Designing a nanobody against a MOSC domain protein

The target is a MOSC domain-containing protein from Bacillaceae, possibly one domain of a longer chain. Its site spans helices, loops and strands, mixing hydrophobic side chains with many lysines and arginines. All structures and binding outcomes here come from computation, not experiment.

Target sequence: MGKVVALSIGKEKSFTWKERNIQSAIGKEKVNEAILTFDGFVGDGVANTAFHGGKERAVCYYPYEHYKKWEEEFKATINPPAFGENICGTEFTEHNTYIGDIFSLGDAVVQVTQGRVPCSTISKYNQIDTFLSRIVETCYTGYFLKVLEEGVVSERSTFQLLDRPQDKVSVWDATKVMLLDRKNKDAMLSILQIEQLAEDWKNRYKKALEKIN

Starting nanobody: QVQLQESGGGLVQAGGSLRLSCAASGGDFDIFEMAWFRQAPGKAREFAAGIYLVVDDTDYEDSVKGRFTISRDNAKNTMYLQMNSLKPEDTAVYYCAAGDDVPMDFFDNEPGYDYWGKGTQVTVSS

A model of the two together, with the target as the first chain:
Amino acid sequence: MGKVVALSIGKEKSFTWKERNIQSAIGKEKVNEAILTFDGFVGDGVANTAFHGGKERAVCYYPYEHYKKWEEEFKATINPPAFGENICGTEFTEHNTYIGDIFSLGDAVVQVTQGRVPCSTISKYNQIDTFLSRIVETCYTGYFLKVLEEGVVSERSTFQLLDRPQDKVSVWDATKVMLLDRKNKDAMLSILQIEQLAEDWKNRYKKALEKIN
Amino acid sequence: QVQLQESGGGLVQAGGSLRLSCAASGGDFDIFEMAWFRQAPGKAREFAAGIYLVVDDTDYEDSVKGRFTISRDNAKNTMYLQMNSLKPEDTAVYYCAAGDDVPMDFFDNEPGYDYWGKGTQVTVSS
Repeated sequence: MGKVVALSIGKEKSFTWKERNIQSAIGKEKVNEAILTFDGFVGDGVANTAFHGGKERAVCYYPYEHYKKWEEEFKATINPPAFGENICGTEFTEHNTYIGDIFSLGDAVVQVTQGRVPCSTISKYNQIDTFLSRIVETCYTGYFLKVLEEGVVSERSTFQLLDRPQDKVSVWDATKVMLLDRKNKDAMLSILQIEQLAEDWKNRYKKALEKIN
Repeated sequence: QVQLQESGGGLVQAGGSLRLSCAASGGDFDIFEMAWFRQAPGKAREFAAGIYLVVDDTDYEDSVKGRFTISRDNAKNTMYLQMNSLKPEDTAVYYCAAGDDVPMDFFDNEPGYDYWGKGTQVTVSS
């Protein structure tokens, strides 16, 4: 049974990293509960709509299981939310979650649309220079969900699988191709068959396929 | 902060070869993508060749494919552009660029590069 470990929302904040000022919604703040609408959590915001915007990215999920791994690897304390996630949860990692999976999340219902292309704000926020490289190498990126039914979500909510429209392409499989294996024609063609895959990711696989030919 | 220094430009006869180098220094964080861009007189700057450093995947503008080879030497923190069978049309200022983020669309996206060299002149005479 999946559990919410931390529920976080947040507006854009200014960060200083290597003498650059950047605006990002990374560094969200924990809340006890929030209303989840088709557009995302009330009070949530983004600095760069290219990877945070749109209804297909309404909820950002990060597996709690990876926090211990990262703390051991970097010998650091890393507390949720460290990856800009709304939901830090248990049981459902990139490996055992599939594109199109439908979950109850508190009173809401959500559906997995894509993995995540992580960005350097993760390294900058956590002040761990090699964090982004290691996230990319492992594909422990978290994933995005769209909202099928609105509702209240709390830090005590559960995250339960309701339906699995396809079981051939996990979030990890799709993310690995996206980040590490962009010349794998057969894999991209297979992933493109998944109706529930986010339109942005469909377009990226199509563009990559054009370059192979 | 990362600083990029190009070298190896110069004057060469058509059909000849040059090897450009881009030395990277001063970085405290990962570089995910590096590229060579070029700007011919009176033209917009354009992508020539790129390398995705996570898996050493490369890409090339069609006009240079088969003639140019991008590579890197991790021991020296240096990226190279081997340019063979040079043509007068290859005359340009060549810029090294690097991005410290995972690329959204591989290569040919100037806004995706955070660091730029000052450029090195390549002149190909007939």

Numbering runs sequentially along each chain rather than by an antibody scheme. Replacements are always in the binder, whose recognition loops are CDR1, CDR2 and CDR3. Each design is made from, and compared with, the best design so far, which stays in place unless bettered.

What do D100L and D101E do in CDR3? D100 forms a salt bridge with target R20, while D101 rests against target C119 and hydrogen-bonds to S120.

Prediction: Binding is greatly reduced, and no reliable pose emerges. Leucine cannot form a salt bridge, and glutamate, though still acidic, may be too long for the fit at target S120.

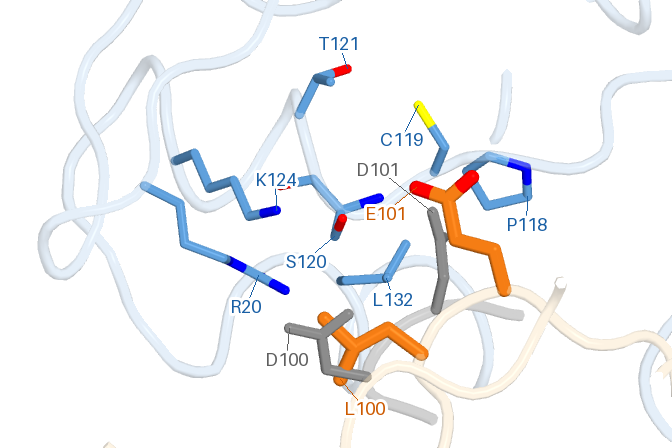
D100L and D101E overlaid on the earlier pose near target R20 and S120, with old side chains gray, new ones orange and target residues blue. Each close-up shows one of several predicted models, with close polar atoms joined by dashes; the text follows the consensus of the predictions, so the two can differ.

How about D101H with D105W, where CDR3's D105 pairs with target K207?

Prediction: The design is less likely to bind. H101 only grazes target S120, and W105 lies against target R204 instead of K207. The rings apparently do not make up for the lost polar bonds.

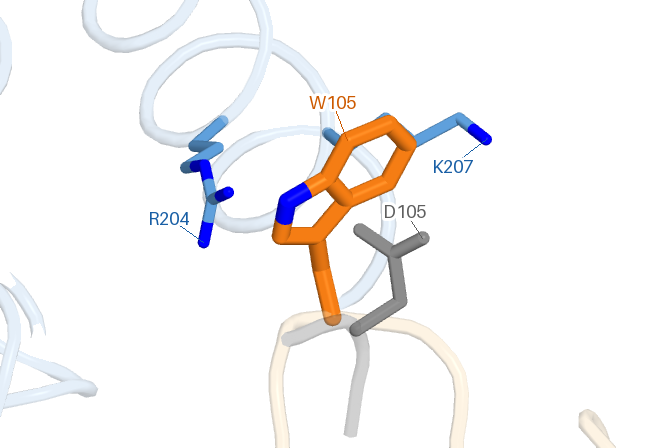
D105W with target R204 and K207.

What follows from V55S in CDR2 and Y115F in CDR3? V55 leans on target L180, and Y115 brushes target R20.

Prediction: Binding is about unchanged. S55 loosens the contact with target L180, and F115 still brushes R20. Neither the valine's bulk nor the tyrosine's hydroxyl seems essential.

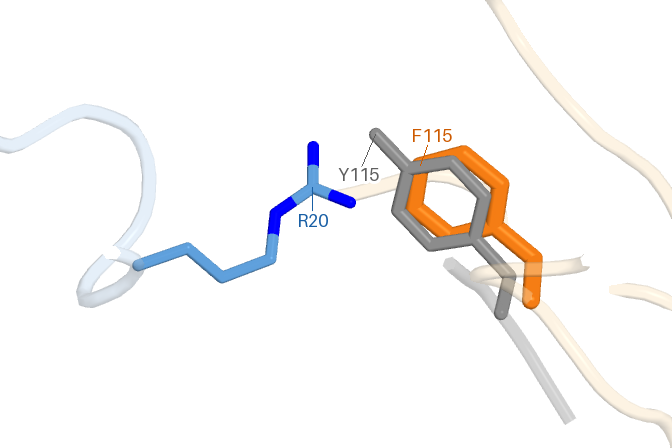
Y115F with target R20.

Consider D57V with M104P. What happens when CDR2's D57 sits against target K183, and CDR3's M104 meets target R204 through packing and a backbone hydrogen bond?

Prediction: Binding falls sharply, with no dependable pose. Valine removes a charge beside a lysine, and proline may distort CDR3; either could be responsible.

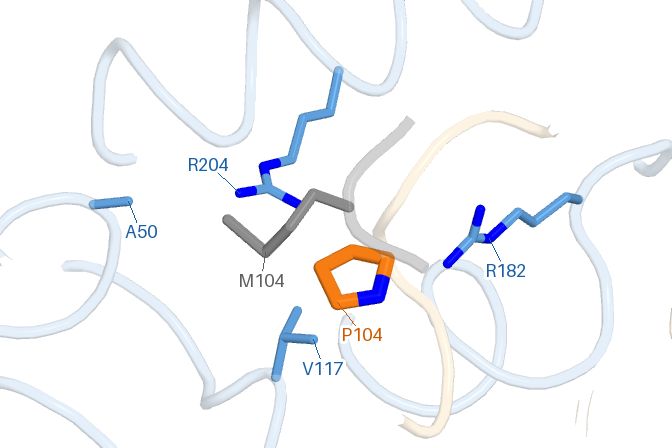
M104P overlaid on the earlier pose near target R182 and R204.

What of T58S and D105G, given that CDR2's T58 skims target K183 and D105 bridges to target K207?

Prediction: This design is far less likely to bind and has no settled pose. Glycine removes a charge pair and loosens the backbone, making it the likelier cause.

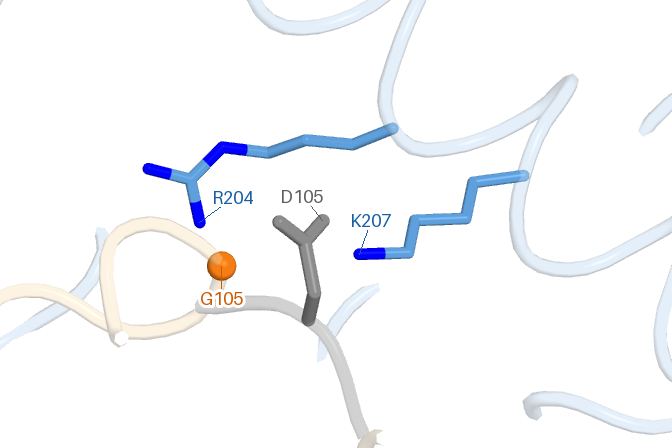
D105G with target R204 and K207.

Where do D28N, F29Y and D57A lead? In CDR1, D28 grazes target K18 and D129, and F29 lies against K18; D57 contacts target K183.

Prediction: Binding is reduced. Neither Y29 nor A57 holds a steady contact, and binder D59 loses its salt bridge to target K211. A new pairing of binder D100 with target K18 appears not to compensate.

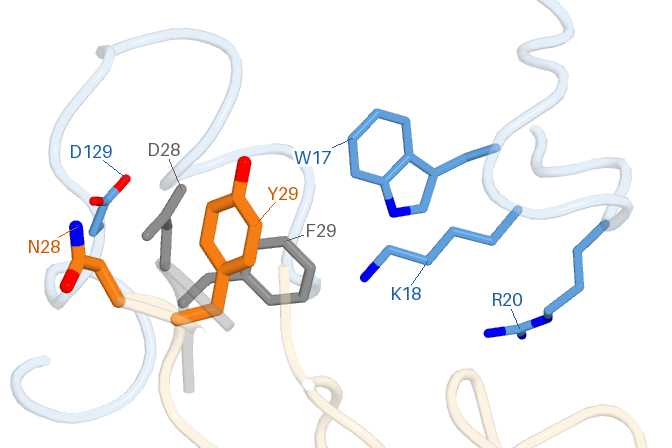
D28N and F29Y with target W17, K18 and D129.

And D28K, F32L, V54W and D57M together? Beyond the aspartates' contacts just described, CDR1's F32 covers target L132 and S133, and CDR2's V54 meets target V136.

Prediction: Binding drops steeply, and the model finds no convincing pose. Tryptophan may crowd the surface, and losing two acids may suit this basic site poorly.

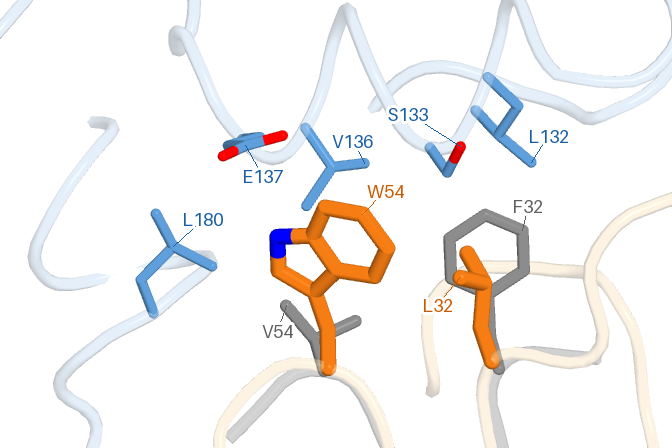
F32L and V54W with target L132, S133 and V136.

Can CDR3 take D101K, D105L, F106N and Y115P? The old residues contact target C119 and S120, K207, R182 and K211, and, faintly, R20, respectively.

Prediction: The design is less likely to bind, and its pose shifts. L105 nestles among target M178, R182, R204, Y205 and A208, and N106 meets target K207, but K101 and P115 hold nothing steadily. Extra packing seems a poor trade for the original polar anchors.

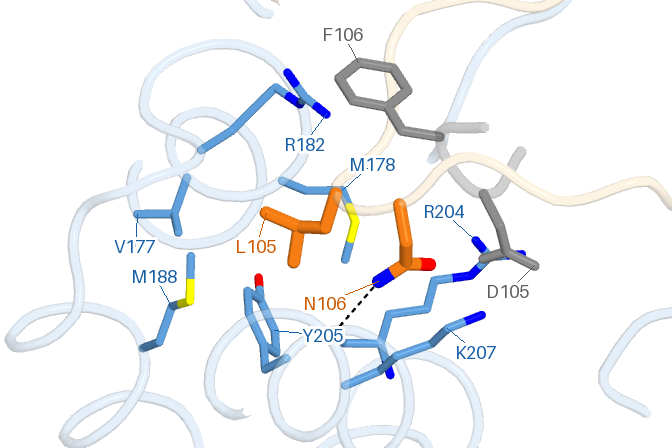
D105L and F106N near target M178, R204 and K207, with the old binder overlaid on the new pose.

What comes of D28T, D30P, V55T and M104V? D28 barely reaches target D129, CDR1's D30 hydrogen-bonds to target S133, V55 meets target L180, and M104 meets target R204.

Prediction: Binding is improved, and all four replacements carry forward. T28 hydrogen-bonds to target D129, plausibly an easier partnership than two acids. P30, T55 and V104 keep their predecessors' packing partners, although two hydrogen bonds go. Proline may stiffen CDR1, but no replacement can be credited alone.

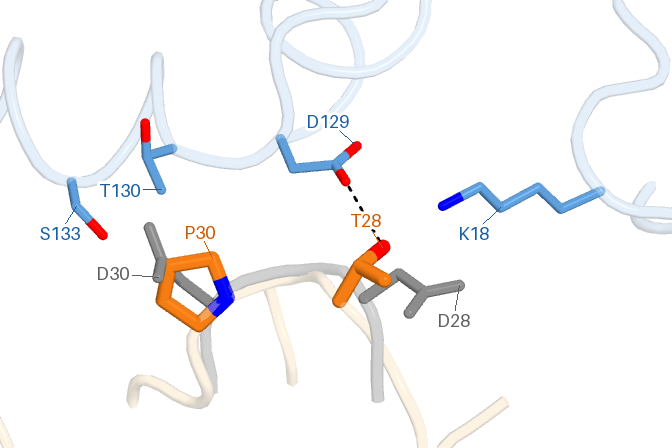
D28T and D30P with target K18, D129 and S133.

What happens with Y52S, V104G and D114G? CDR2's Y52 hydrogen-bonds to the backbone of target L179 and rests on R182. V104 contacts target R204, and CDR3's D114 now only grazes target R20.

Prediction: Binding is much reduced. S52 and G114 have no steady partners, while G104 makes a backbone bond to target R182. Serine keeps a hydroxyl but probably lacks the reach to use it.

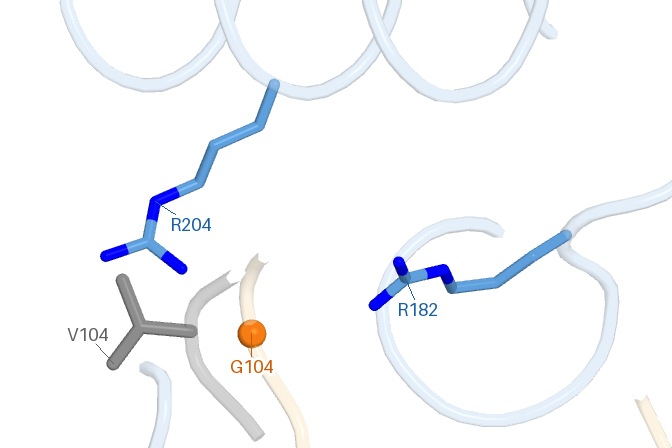
V104G with target R182 and R204.

How do Y52L, D59G and V104I fare, with Y52 and V104 placed as before and CDR2's D59 paired with target K211?

Prediction: The design is much less likely to bind. I104 still meets target R204, but L52 scarcely reaches target L179 and G59 gives up the salt bridge. Those lost polar bonds are the likelier explanation.

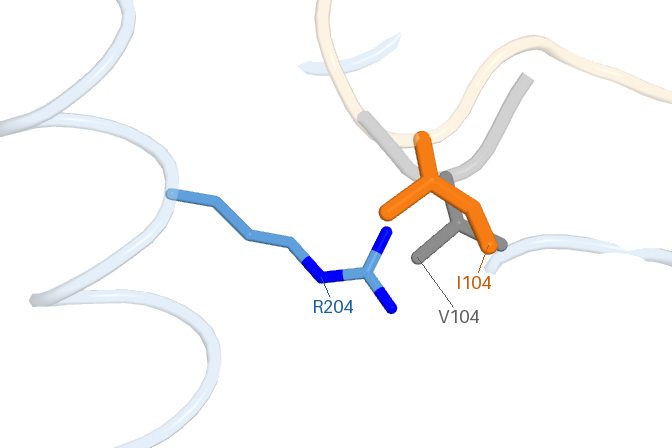
V104I with target R204.

What about F29L and P111S? F29 now lies among target W17, K18, S123 and D129, whereas CDR3's P111 has no steady partner.

Prediction: Binding improves, and this becomes the best design so far. L29 fits against target W17, K124 and D129, and binder D101 regains contact with target C119. Leucine may suit this spot better than a ring, though S111, still without contacts, could act through loop shape.

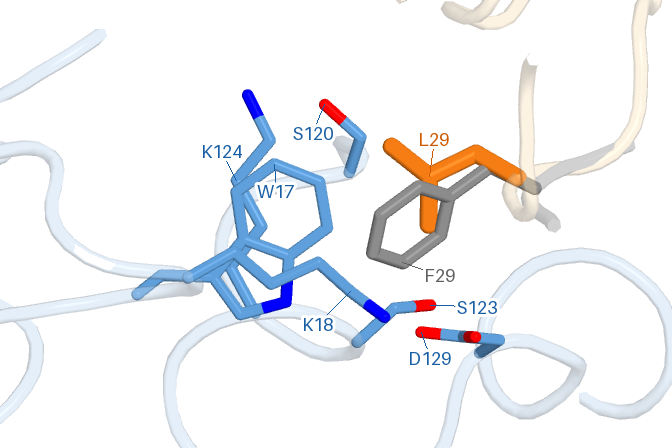
F29L with target W17, K124 and D129.

What is the effect of D57N, V102Y, P103A and F106Y? D57 contacts target K183. In CDR3, V102 sits against target V117 and L132, P103 makes a backbone bond to target R182, and F106 lies along target K207 and K211.

Prediction: There is a large reduction in binding. Y102 reaches over to target V136 and bonds to the L179 backbone, while binder Y52 loses that same bond, suggesting competition. A103 loses contact, N57 only skims the surface, and Y106 retains target K207.

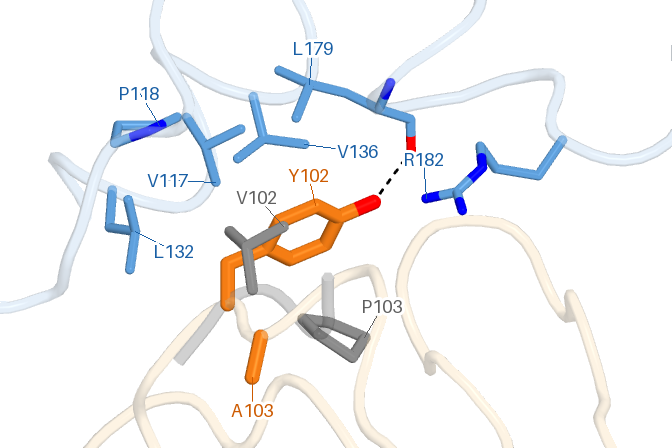
V102Y and P103A with target V117, L132, V136 and L179.

What do V54P, E110T and G112N bring? V54 rests on target V136, while CDR3's E110 and G112 make no lasting contact.

Prediction: The design is more likely to bind, so all three are kept. P54 only brushes target L180, and T110 and N112 stay unengaged. The contacts do not explain the gain; altered loop shape is one possibility.

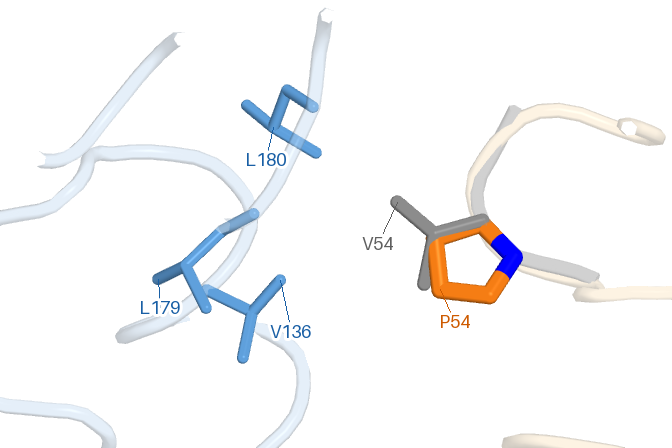
V54P with target V136, L179 and L180.

How do D100N and F106E compare? D100 by now only grazes target S120 and L132, while F106 spreads across target K207, A208 and K211.

Prediction: Binding is reduced. N100 grazes the same residues, and E106 forms a salt bridge with target K211. That pairing may be worth less than a ring lying along the lysines' hydrocarbon stems, although losing D100's charge could also matter.

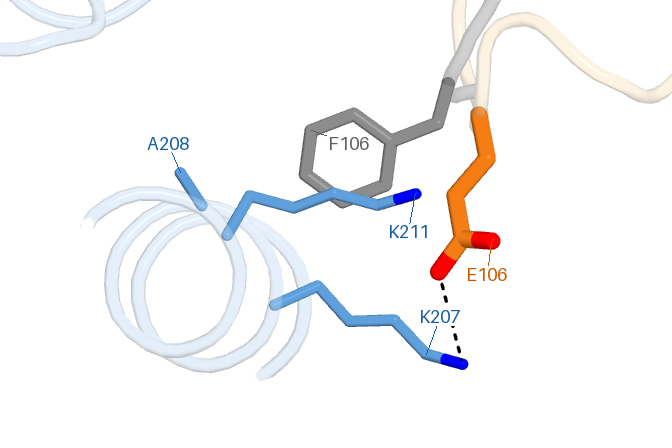
F106E with target K207, A208 and K211.

What results from Y52S with T58W? Y52 holds target L179 and R182, and T58 now makes a backbone bond to target K183.

Prediction: Binding is greatly reduced. S52 loses both contacts, W58 loses the bond, and binder D101 no longer packs against target S120. Every design replacing Y52 has fallen far behind, suggesting that it helps seat the whole interface.

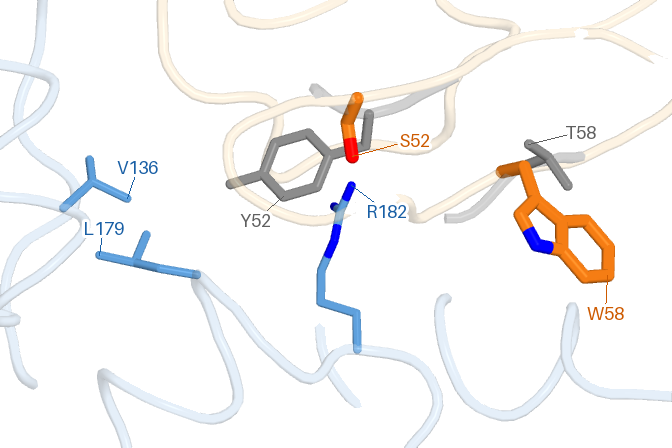
Y52S and T58W near target V136, L179 and R182.

And P54R with D108L, where P54 lightly touches target L180 and CDR3's D108 lightly touches target K211?

Prediction: The model makes binding far less likely. R54 merely skims target S133 and E137, and L108 has no steady contact. Both raise the net charge, which may be unfavorable against a basic site.

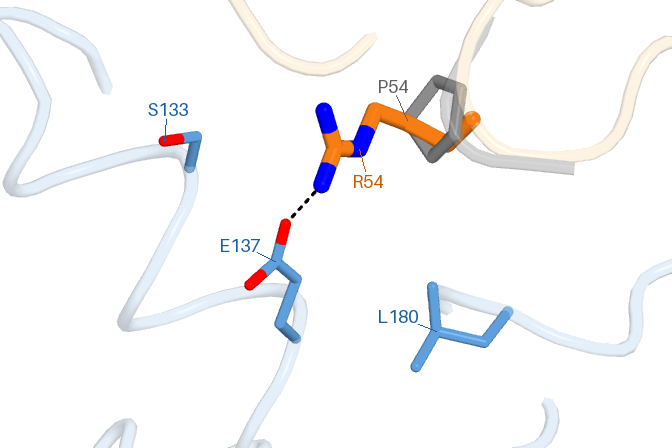
P54R with target S133, E137 and L180.

What do T28L, F32L, P54V and T58S do? T28 contacts target K18 and bonds to D129, and F32 covers target L132, S133 and V136. P54 brushes target L180, and T58 bonds to target K183.

Prediction: Binding is reduced. V54 picks up target V136 and S58 keeps the backbone bond, but L28 cannot bond to target D129 and L32 no longer reaches V136. These CDR1 losses may outweigh the restored contact.

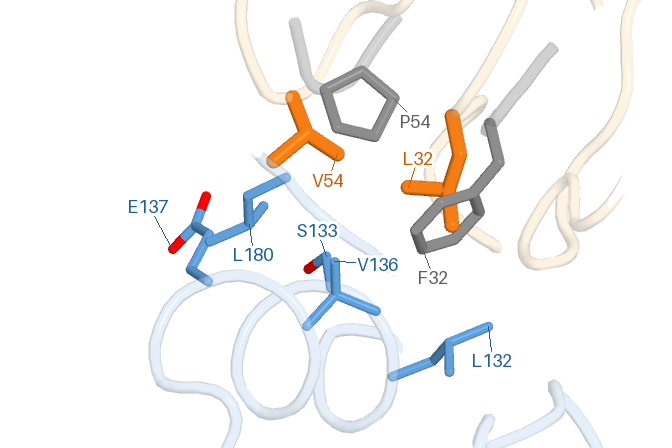
F32L and P54V with target L132, S133 and V136.

The best design overall carries D28T, F29L, D30P, V54P, V55T, M104V, E110T, P111S and G112N. Its predicted binding is greatly improved over the start, with a confidently modelled interface.

Its sequence: QVQLQESGGGLVQAGGSLRLSCAASGGTLPIFEMAWFRQAPGKAREFAAGIYLPTDDTDYEDSVKGRFTISRDNAKNTMYLQMNSLKPEDTAVYYCAAGDDVPVDFFDNTSNYDYWGKGTQVTVSS

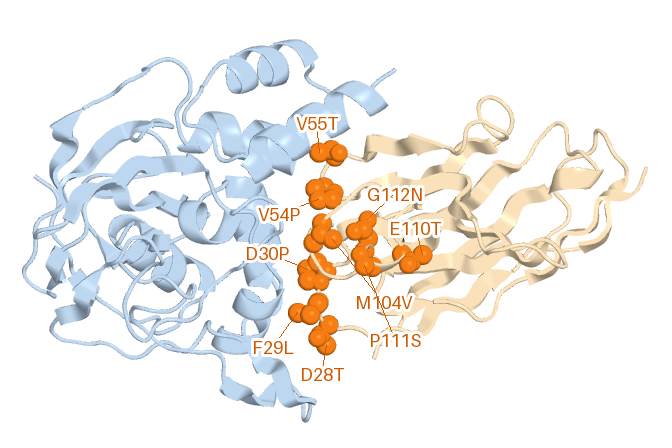
The whole final complex, with the target pale blue, the binder pale orange and side chains that differ from the start as orange spheres.

Because replacements came in groups, the preferences at single positions are inferences. In CDR1, the predictions favor a small hydrogen-bonding residue at 28 for target D129, leucine at 29 against target W17, proline at 30 beside target S133, and phenylalanine at 32 over target L132 and V136. In CDR2, they favor tyrosine at 52 to span target L179 and R182, compact residues at 54 and 55 near target L180, and aspartate at 57 beside target K183.

In CDR3, they favor aspartate at 101 for target S120, valine at 102 against target V117 and L132, aspartate at 105 for target K207, and phenylalanine at 106 along target K207, A208 and K211. They argue against replacing Y52, putting bulky side chains at 54 or 102, and stripping the acids that face this site's lysines and arginines.